The target is the SMODS domain-containing nucleotidyltransferase from Enterobacterales.

Target sequence: MSHRELFSEFLENLNLDLKQAKKISYHYRKITKSLNLAFRGTSSRVANRLKVGSVGRHTAIKGISDLDMLYIMPPNQYEYYNRKDNGQSALLTDVRNILAEEYPDQTVKKDRLVVQIIFKNFYVEVQPVFGFVE

Starting minibinder sequence: MSEFEKELDKLYKIADSFGLPELKRQVEEARKNAKGPESQDAFLEKLAKAGRRAYRRVQREEAQ

A model of the two together, with the target as the first chain:
């Protein structure tokens, strides 16, 4: 493939990738606000989430949605979930239900340690965590 | 307009649309300094690297 052909492909990919990043950021902010409202009674679109560096393995493979967000639970909820027989599952269920109300037209489901919100061409993964998870 | 200049215009437009001033500056550097086909190819490679760096920065910043 010539330099010109490689660059033209690069331009199309760059434009699509930048558009995707902005779309993902919109959903990050919407999700963060919803969880802050539900768990903390606050409305920040950025507080209590962590930017996750590539949360999956090295992701050189195009077309894999690997958007991951950690949400830091308020510490006062730790004992409530820790006392349950299956507190991790209960936490994911509560997060899933909150996000399903925010995204009534999307599939919202639990998967291992995350809640997934499924869109046409990508999905978002949200992992609730405590600062002293042990 | 040459094909090289058309591709620079496309990248400039992308950089402008997403607020990427350093990438805009590097496009203008290539427009000013690229002379002949081999120089143009070298600048295209440099611009592709710069564009990938800009994307990674945007991706990190938008994830916050």
């Amino acid at each position: 493939m010539s330099h010109r052909e490689l660059f033209s492909e690069f331009l199309e990919n760059l434009n699509l990738d930048l558009k995707q990043a902005k779309k993902i950021s919109y959903h990050y902010r919407k999700i963060t606000k919803s969880l802050n409202l539900a768990f903390r009674g606050t409305s920040s679109r950025v507080a209590n989430r962590l930017k996750v560096g590539s949360v999956g393995r090295h992701t050189a493979i195009k077309g894999i949605s690997d958007l991951d967000m950690l949400y830091i639970m308020p510490p006062n909820q730790y004992e409530y979930y820790n006392r349950k027989d299956n507190g991790q599952s209960a936490l994911l269920t509560d997060v899933r239900n909150i996000l399903a109300e925010e995204y009534p037209d999307q599939t919202v489901k639990k998967d291992r340690l995350v809640v997934q919100i499924i869109f046409k061409n990508f999905y978002v993964e949200v992992q609730p965590v405590f600062g002293f998870v042990e | 307009m040459s094909e090289f200049e058309k591709e620079l215009d496309k990248l400039y437009k992308i950089a402008d649309s997403f607020g990427l001033p350093e990438l805009k500056r590097q496009v203008e550097e290539a427009r000013k300094n690229a002379k002949g086909p081999e120089s143009q190819d070298a600048f295209l490679e440099k611009l592709a690297k710069a564009g990938r760096r800009a994307y990674r920065r945007v991706q990190r910043e938008e994830a916050q």

All structures and binding outcomes here are computed predictions rather than measurements.

## Variant 1: Glu3Ile

Glu3, in the binder's first helix, only grazes target Arg4. The Glu3Ile variant's predicted binding is on par with that of the baseline, the best design so far, so the starting sequence stays. Isoleucine grazes Arg4 too, and binder Glu7 picks up a contact with target Leu11. The charge at this peripheral position seems to matter little.

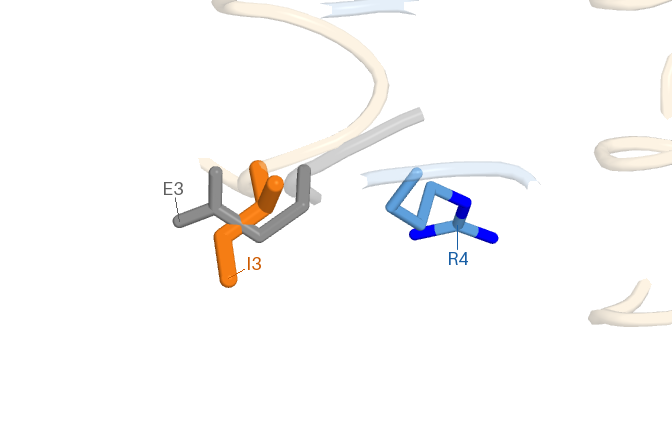
Glu3Ile beside target Arg4, with the old side chain in gray, the new one in orange and target residues in blue. Each close-up shows one of several predicted models, with close polar atoms joined by dashes; the description keeps to bonds found in a majority of the models.

## Variant 2: Ala48Gly and Arg52Trp

In the binder's third helix, Ala48 rests against target Phe7 and Phe10, while Arg52 brushes Phe10. With these changes, predicted binding suffers badly, and both are dropped. No reliable bound arrangement emerges. Glycine removes a methyl group and tends to loosen helices, while tryptophan may crowd the site, so either could be responsible.

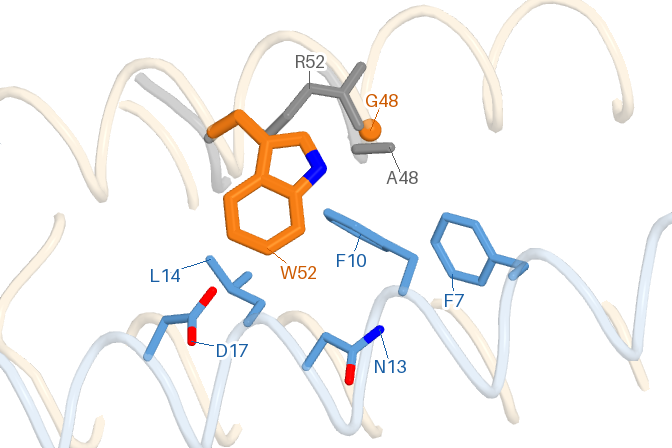
Ala48Gly and Arg52Trp near target Phe7, Phe10 and Leu14.

## Variant 3: Leu11Tyr and Phe18Tyr

Both positions lie in the first helix, where binder Leu11 meets the target's own Leu11 and Phe18 lies against target Leu18, Lys19 and Lys22. Benchmarked against the baseline, this variant ranks far lower for predicted binding and is set aside. Its placement on the target is uncertain. Burying a hydroxyl group among nonpolar side chains could be costly at either position.

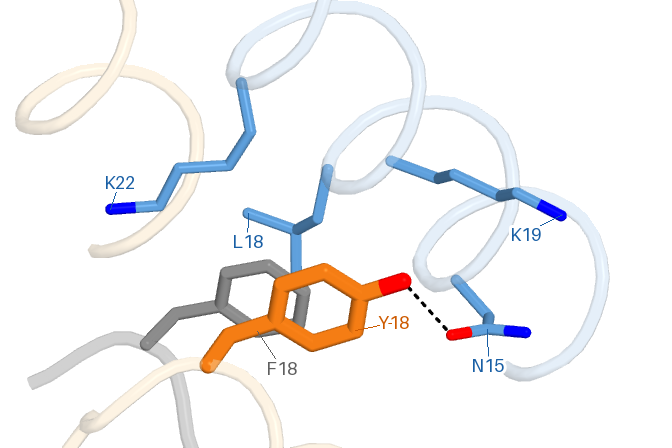
Phe18Tyr with target Asn15, Leu18, Lys19 and Lys22.

## Variant 4: Phe18Glu and Leu44Met

Binder Phe18 spans target Leu18, Lys19 and Lys22, and Leu44 in the third helix touches target Phe7. Introduced together, these changes are a major setback for predicted binding, and neither is kept. The binder docks differently, with Met44 reaching target His3, Leu6 and Phe7. Glu18 retains only Leu18 and forms no salt bridge with either lysine. Losing the ring is a plausible cause, though methionine may contribute.

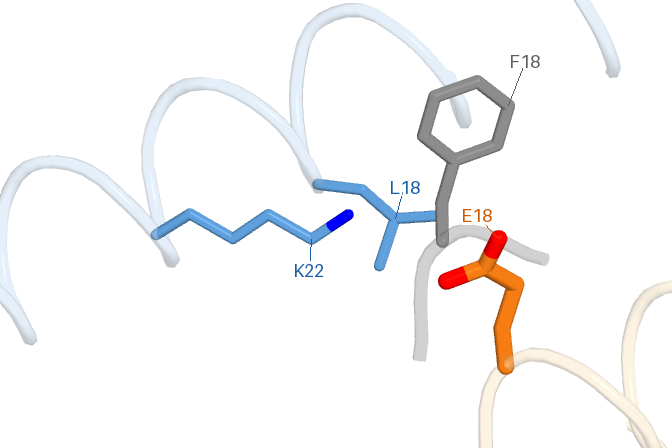
Phe18Glu with target Leu18 and Lys22, with the old binder overlaid on the new pose.

## Variant 5: Ala63Asp

Ala63, at the end of the binder's third helix, touches Lys51 on a target strand. For Ala63Asp, the predicted binding verdict is neutral, and the baseline stands. Aspartate keeps the contact and adds a salt bridge to Lys51. Water competes for exposed charges, which may explain why the pairing brings no clear gain.

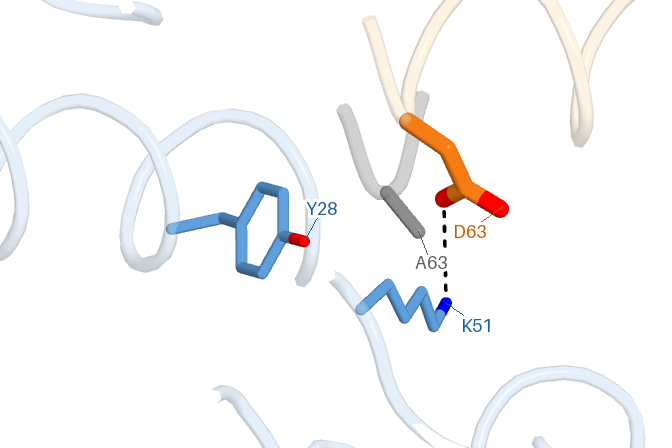
Ala63Asp near target Tyr28 and Lys51.

## Variant 6: Leu11Met

Binder Leu11 sits against target Leu11. The Leu11Met variant is expected to bind about as well as the baseline and is not adopted. Methionine touches target Phe7 as well as Leu11, and binder Glu7 reaches target Ser8. However, binder Ile14 loses target Leu14, and binder Ala48 loses Phe7. The flexible nonpolar chain appears to redistribute the packing without improving it.

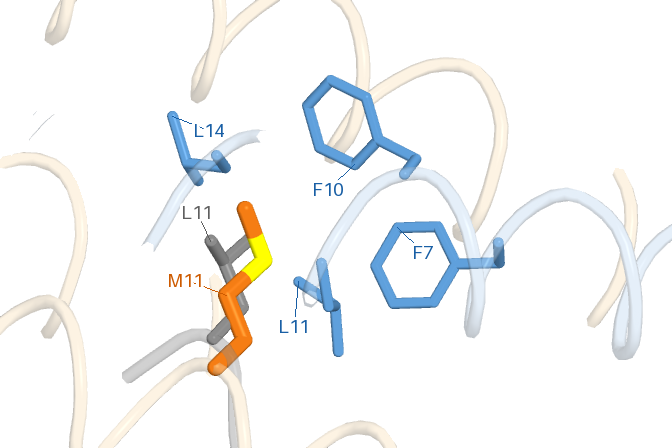
Leu11Met among target Phe7, Phe10, Leu11 and Leu14.

## Variant 7: Phe18Ile and Ala48Ile

Binder Phe18 covers target Leu18, Lys19 and Lys22, while Ala48 meets target Phe7 and Phe10. Predicted binding suffers severely, so the pair is discarded. Ile48 keeps both phenylalanine contacts and binder Leu11 gains Phe7, but Ile18 touches only Leu18. Isoleucine may be too short to reach the lysines' carbon chains, although extra bulk at position 48 could also hurt.

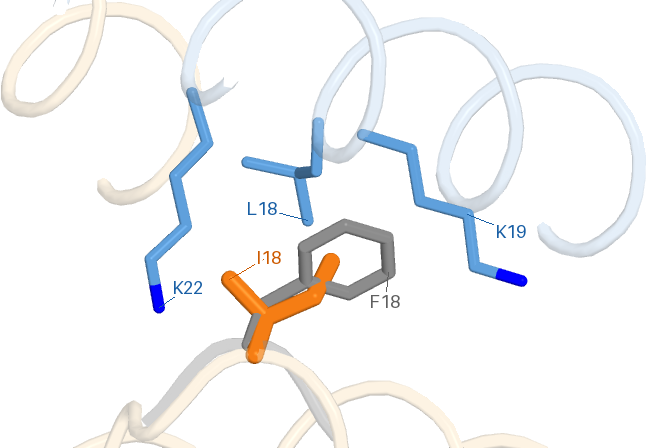
Phe18Ile with target Leu18, Lys19 and Lys22, with the old binder overlaid on the new pose.

## Variant 8: Lys10Arg and Tyr55Phe

Lys10 in the binder's first helix leans on target Leu11, and Tyr55 in the third contacts target Asp17 and Leu18. Set against the baseline, this variant ranks about equally for predicted binding and does not replace it. Both new residues keep the same partners. This suggests that the tyrosine hydroxyl is dispensable and that either long, basic side chain suits position 10.

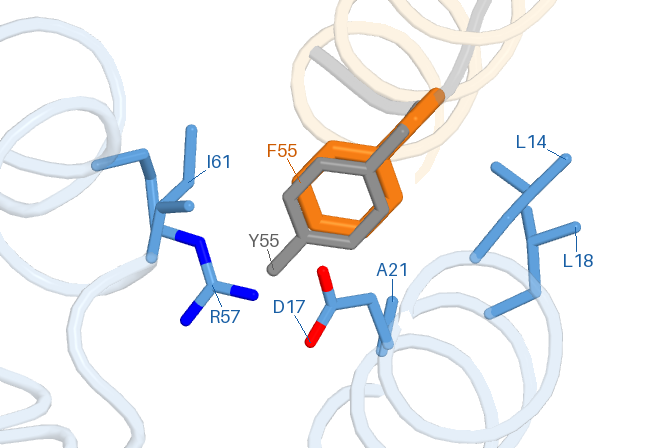
Tyr55Phe near target Leu14, Asp17, Leu18 and Ala21.

## Variant 9: Arg60Met

Arg60, in the binder's third helix, has no consistent contact with the target. Arg60Met is a neutral change for predicted binding and is not carried forward. Methionine finds no lasting partner either, so the position probably lies outside the working interface.

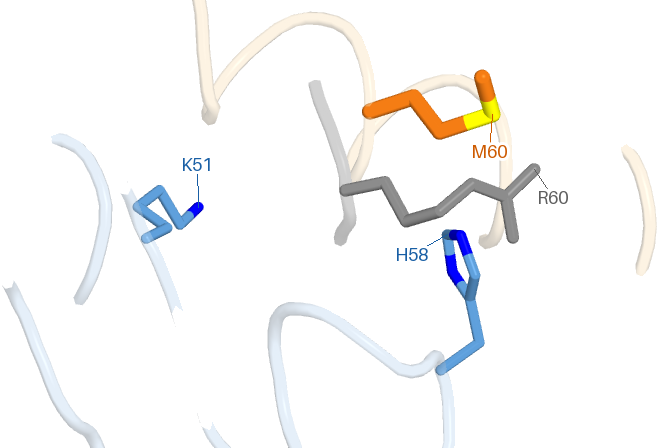
Arg60Met with target Lys51 and His58.

## Variant 10: Leu47Asp and Ala63Trp

In the binder's third helix, Leu47 lies against target Phe7 and Ala63 against target Lys51. The predicted binding verdict is strongly unfavorable, and the baseline remains. The complex cannot be modelled with confidence. A negative charge pressed against an aromatic face is a likely problem, but the tryptophan's effect cannot be separated from it.

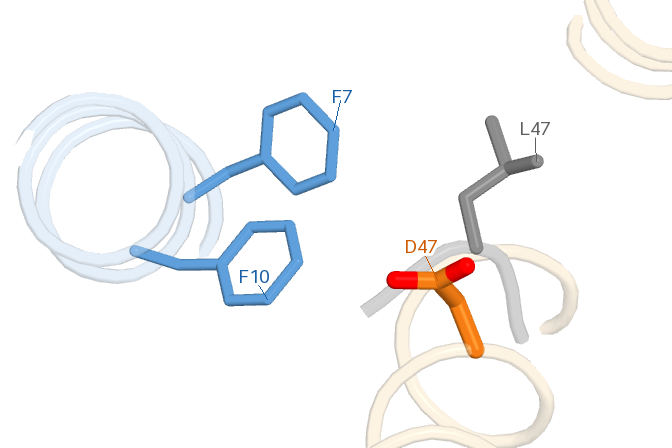
Leu47Asp near target Phe7 and Phe10, with the variant overlaid on the earlier design's pose.

## Variant 11: Leu47Phe

Here binder Leu47, a partner of target Phe7, changes alone. The Leu47Phe variant's predicted binding is far weaker than the baseline's, so leucine stays. No dependable docking is found. Since phenylalanine is also nonpolar, size and shape appear to matter here, and the rigid ring may disturb either the interface or the binder's own core.

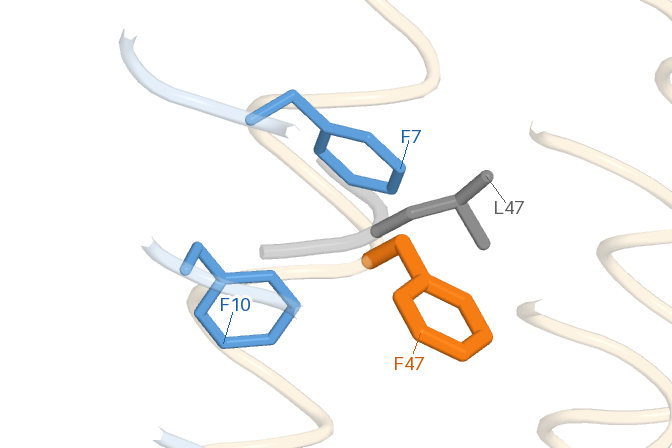
Leu47Phe near target Phe7 and Phe10, with the variant overlaid on the earlier design's pose.

## Variant 12: Phe4Leu and Leu47Asp

Phe4 in the binder's first helix makes glancing contact with target Arg4, while Leu47 touches target Phe7. Predicted binding falls sharply, and neither change is retained. The binder's position is again unresolved. Sharing Leu47Asp with variant 10 makes the aspartate the likelier cause, though it is never tested alone.

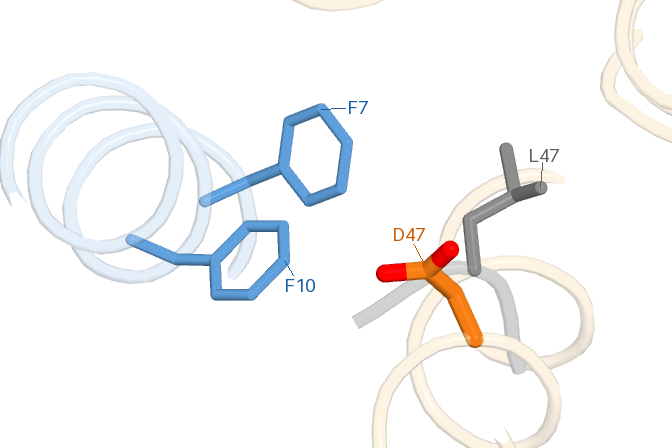
Leu47Asp beside target Phe7 and Phe10, with the variant overlaid on the earlier design's pose.

## Variant 13: Ile14Ser and Phe18Val

Binder Ile14 nestles among target Leu11, Leu14 and Asn15, one helical turn from Phe18 and its partners, target Leu18, Lys19 and Lys22. Compared with the baseline, this variant ranks much lower for predicted binding and is dropped. No convincing complex forms in the prediction. Shrinking both side chains probably strips away too much nonpolar surface, though their separate shares are unknown.

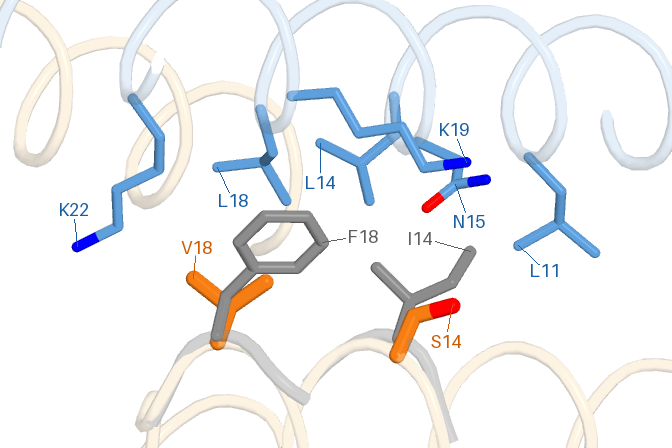
Ile14Ser and Phe18Val facing target Leu11, Leu14, Asn15, Leu18, Lys19 and Lys22, with the variant overlaid on the earlier design's pose.

## Variant 14: Glu62Ala and Ala63Leu

Near the binder's C-terminus, Glu62 forms a salt bridge with target Lys22 and both touches and hydrogen-bonds to target Ser25. Its neighbor Ala63 contacts target Lys51. Together, the changes are an improvement for predicted binding, and this variant becomes the baseline. Ala62 gives up both polar bonds but still rests on Ser25, while Leu63 stays against Lys51. Leucine may cover more of the lysine's carbon chain, and alanine may steady the helix, but the contacts alone do not explain the gain or assign it to either change.

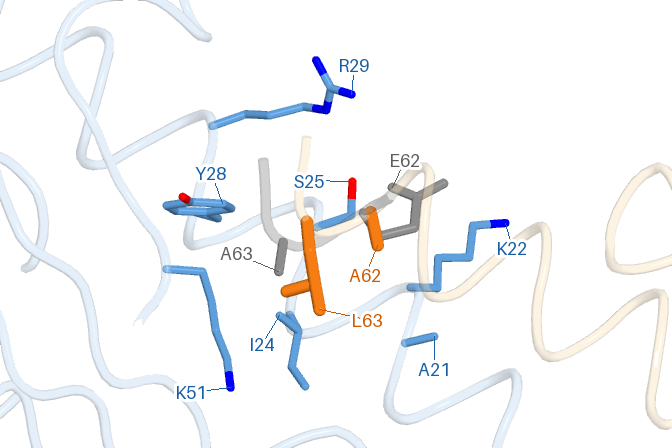
Glu62Ala and Ala63Leu near target Lys22, Ser25, Tyr28 and Lys51.

## Variant 15: Tyr55Leu

Binder Tyr55 lies against target Asp17 and Leu18. For Tyr55Leu, the predicted binding verdict is favorable, and the change joins Ala62 and Leu63 in the baseline. Leucine keeps both partners and adds target Leu14, while binder Leu63 now reaches target Tyr28. Phenylalanine brought no gain in variant 8, so a compact, branched side chain may fit this patch better than a ring.

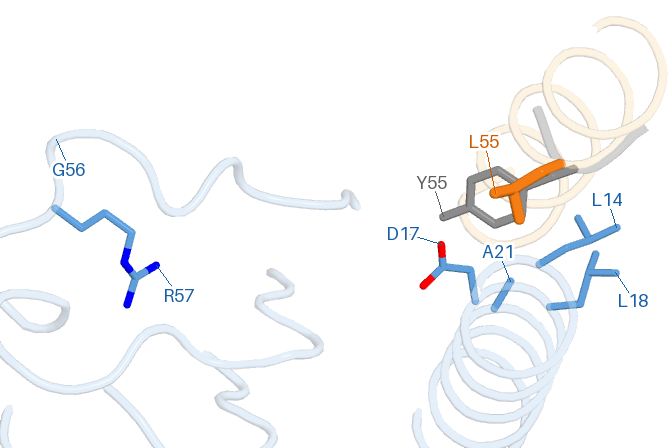
Tyr55Leu among target Leu14, Asp17, Leu18 and Ala21.

## Variant 16: Lys10Tyr

Binder Lys10 rests on target Leu11. The Lys10Tyr variant's predicted binding is weaker than the baseline's, so lysine is kept. Tyrosine still touches Leu11, but binder Arg52 loses its contact with target Phe10. Given that arginine is tolerated at position 10, flexibility or positive charge may be useful there.

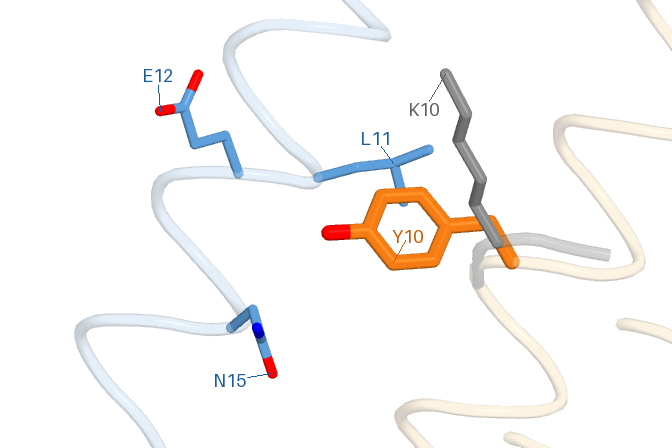
Lys10Tyr near target Leu11, Glu12 and Asn15.

## The resulting design

The best design overall is variant 15, which carries Tyr55Leu, Glu62Ala and Ala63Leu. It has a confidently modelled interface and is predicted to bind far better than the starting design.

Final sequence: MSEFEKELDKLYKIADSFGLPELKRQVEEARKNAKGPESQDAFLEKLAKAGRRALRRVQREALQ

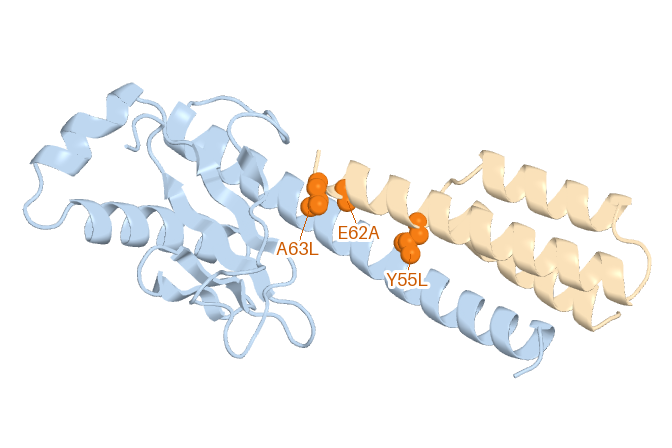
The whole final complex, with the target in pale blue, the binder in pale orange and side chains that differ from the start as orange spheres.

## What this target wants

The predictions favor closely fitted nonpolar side chains along the target's helical stripe of Phe7, Phe10, Leu11, Leu14 and Leu18. The binder's first helix supplies leucine or methionine at 11, Ile14, and a Phe18 ring that also spans target Lys19 and Lys22. Its third helix sets Leu44, Leu47 and a small Ala48 against target Phe7, with Ala48 also touching Phe10. At position 55, leucine is preferred to an aromatic ring.

At one edge, binder Gln40 and Asp41 make modelled polar bonds to target Arg4. At the other, the predictions favor Ala62 and Leu63 as a pair against target Ser25, Tyr28 and Lys51, while binder Gln64 makes a backbone hydrogen bond to target Arg49. Binder position 10 suits lysine or arginine, and positions 3 and 60 appear tolerant.

The predictions argue against phenylalanine at binder position 47, tyrosine at 10 and probably aspartate at 47. Replacing Phe18 or Ala48, or shrinking Ile14, also looks risky, although these are only tested alongside other changes. Adding a salt bridge to target Lys51 offers no clear predicted benefit.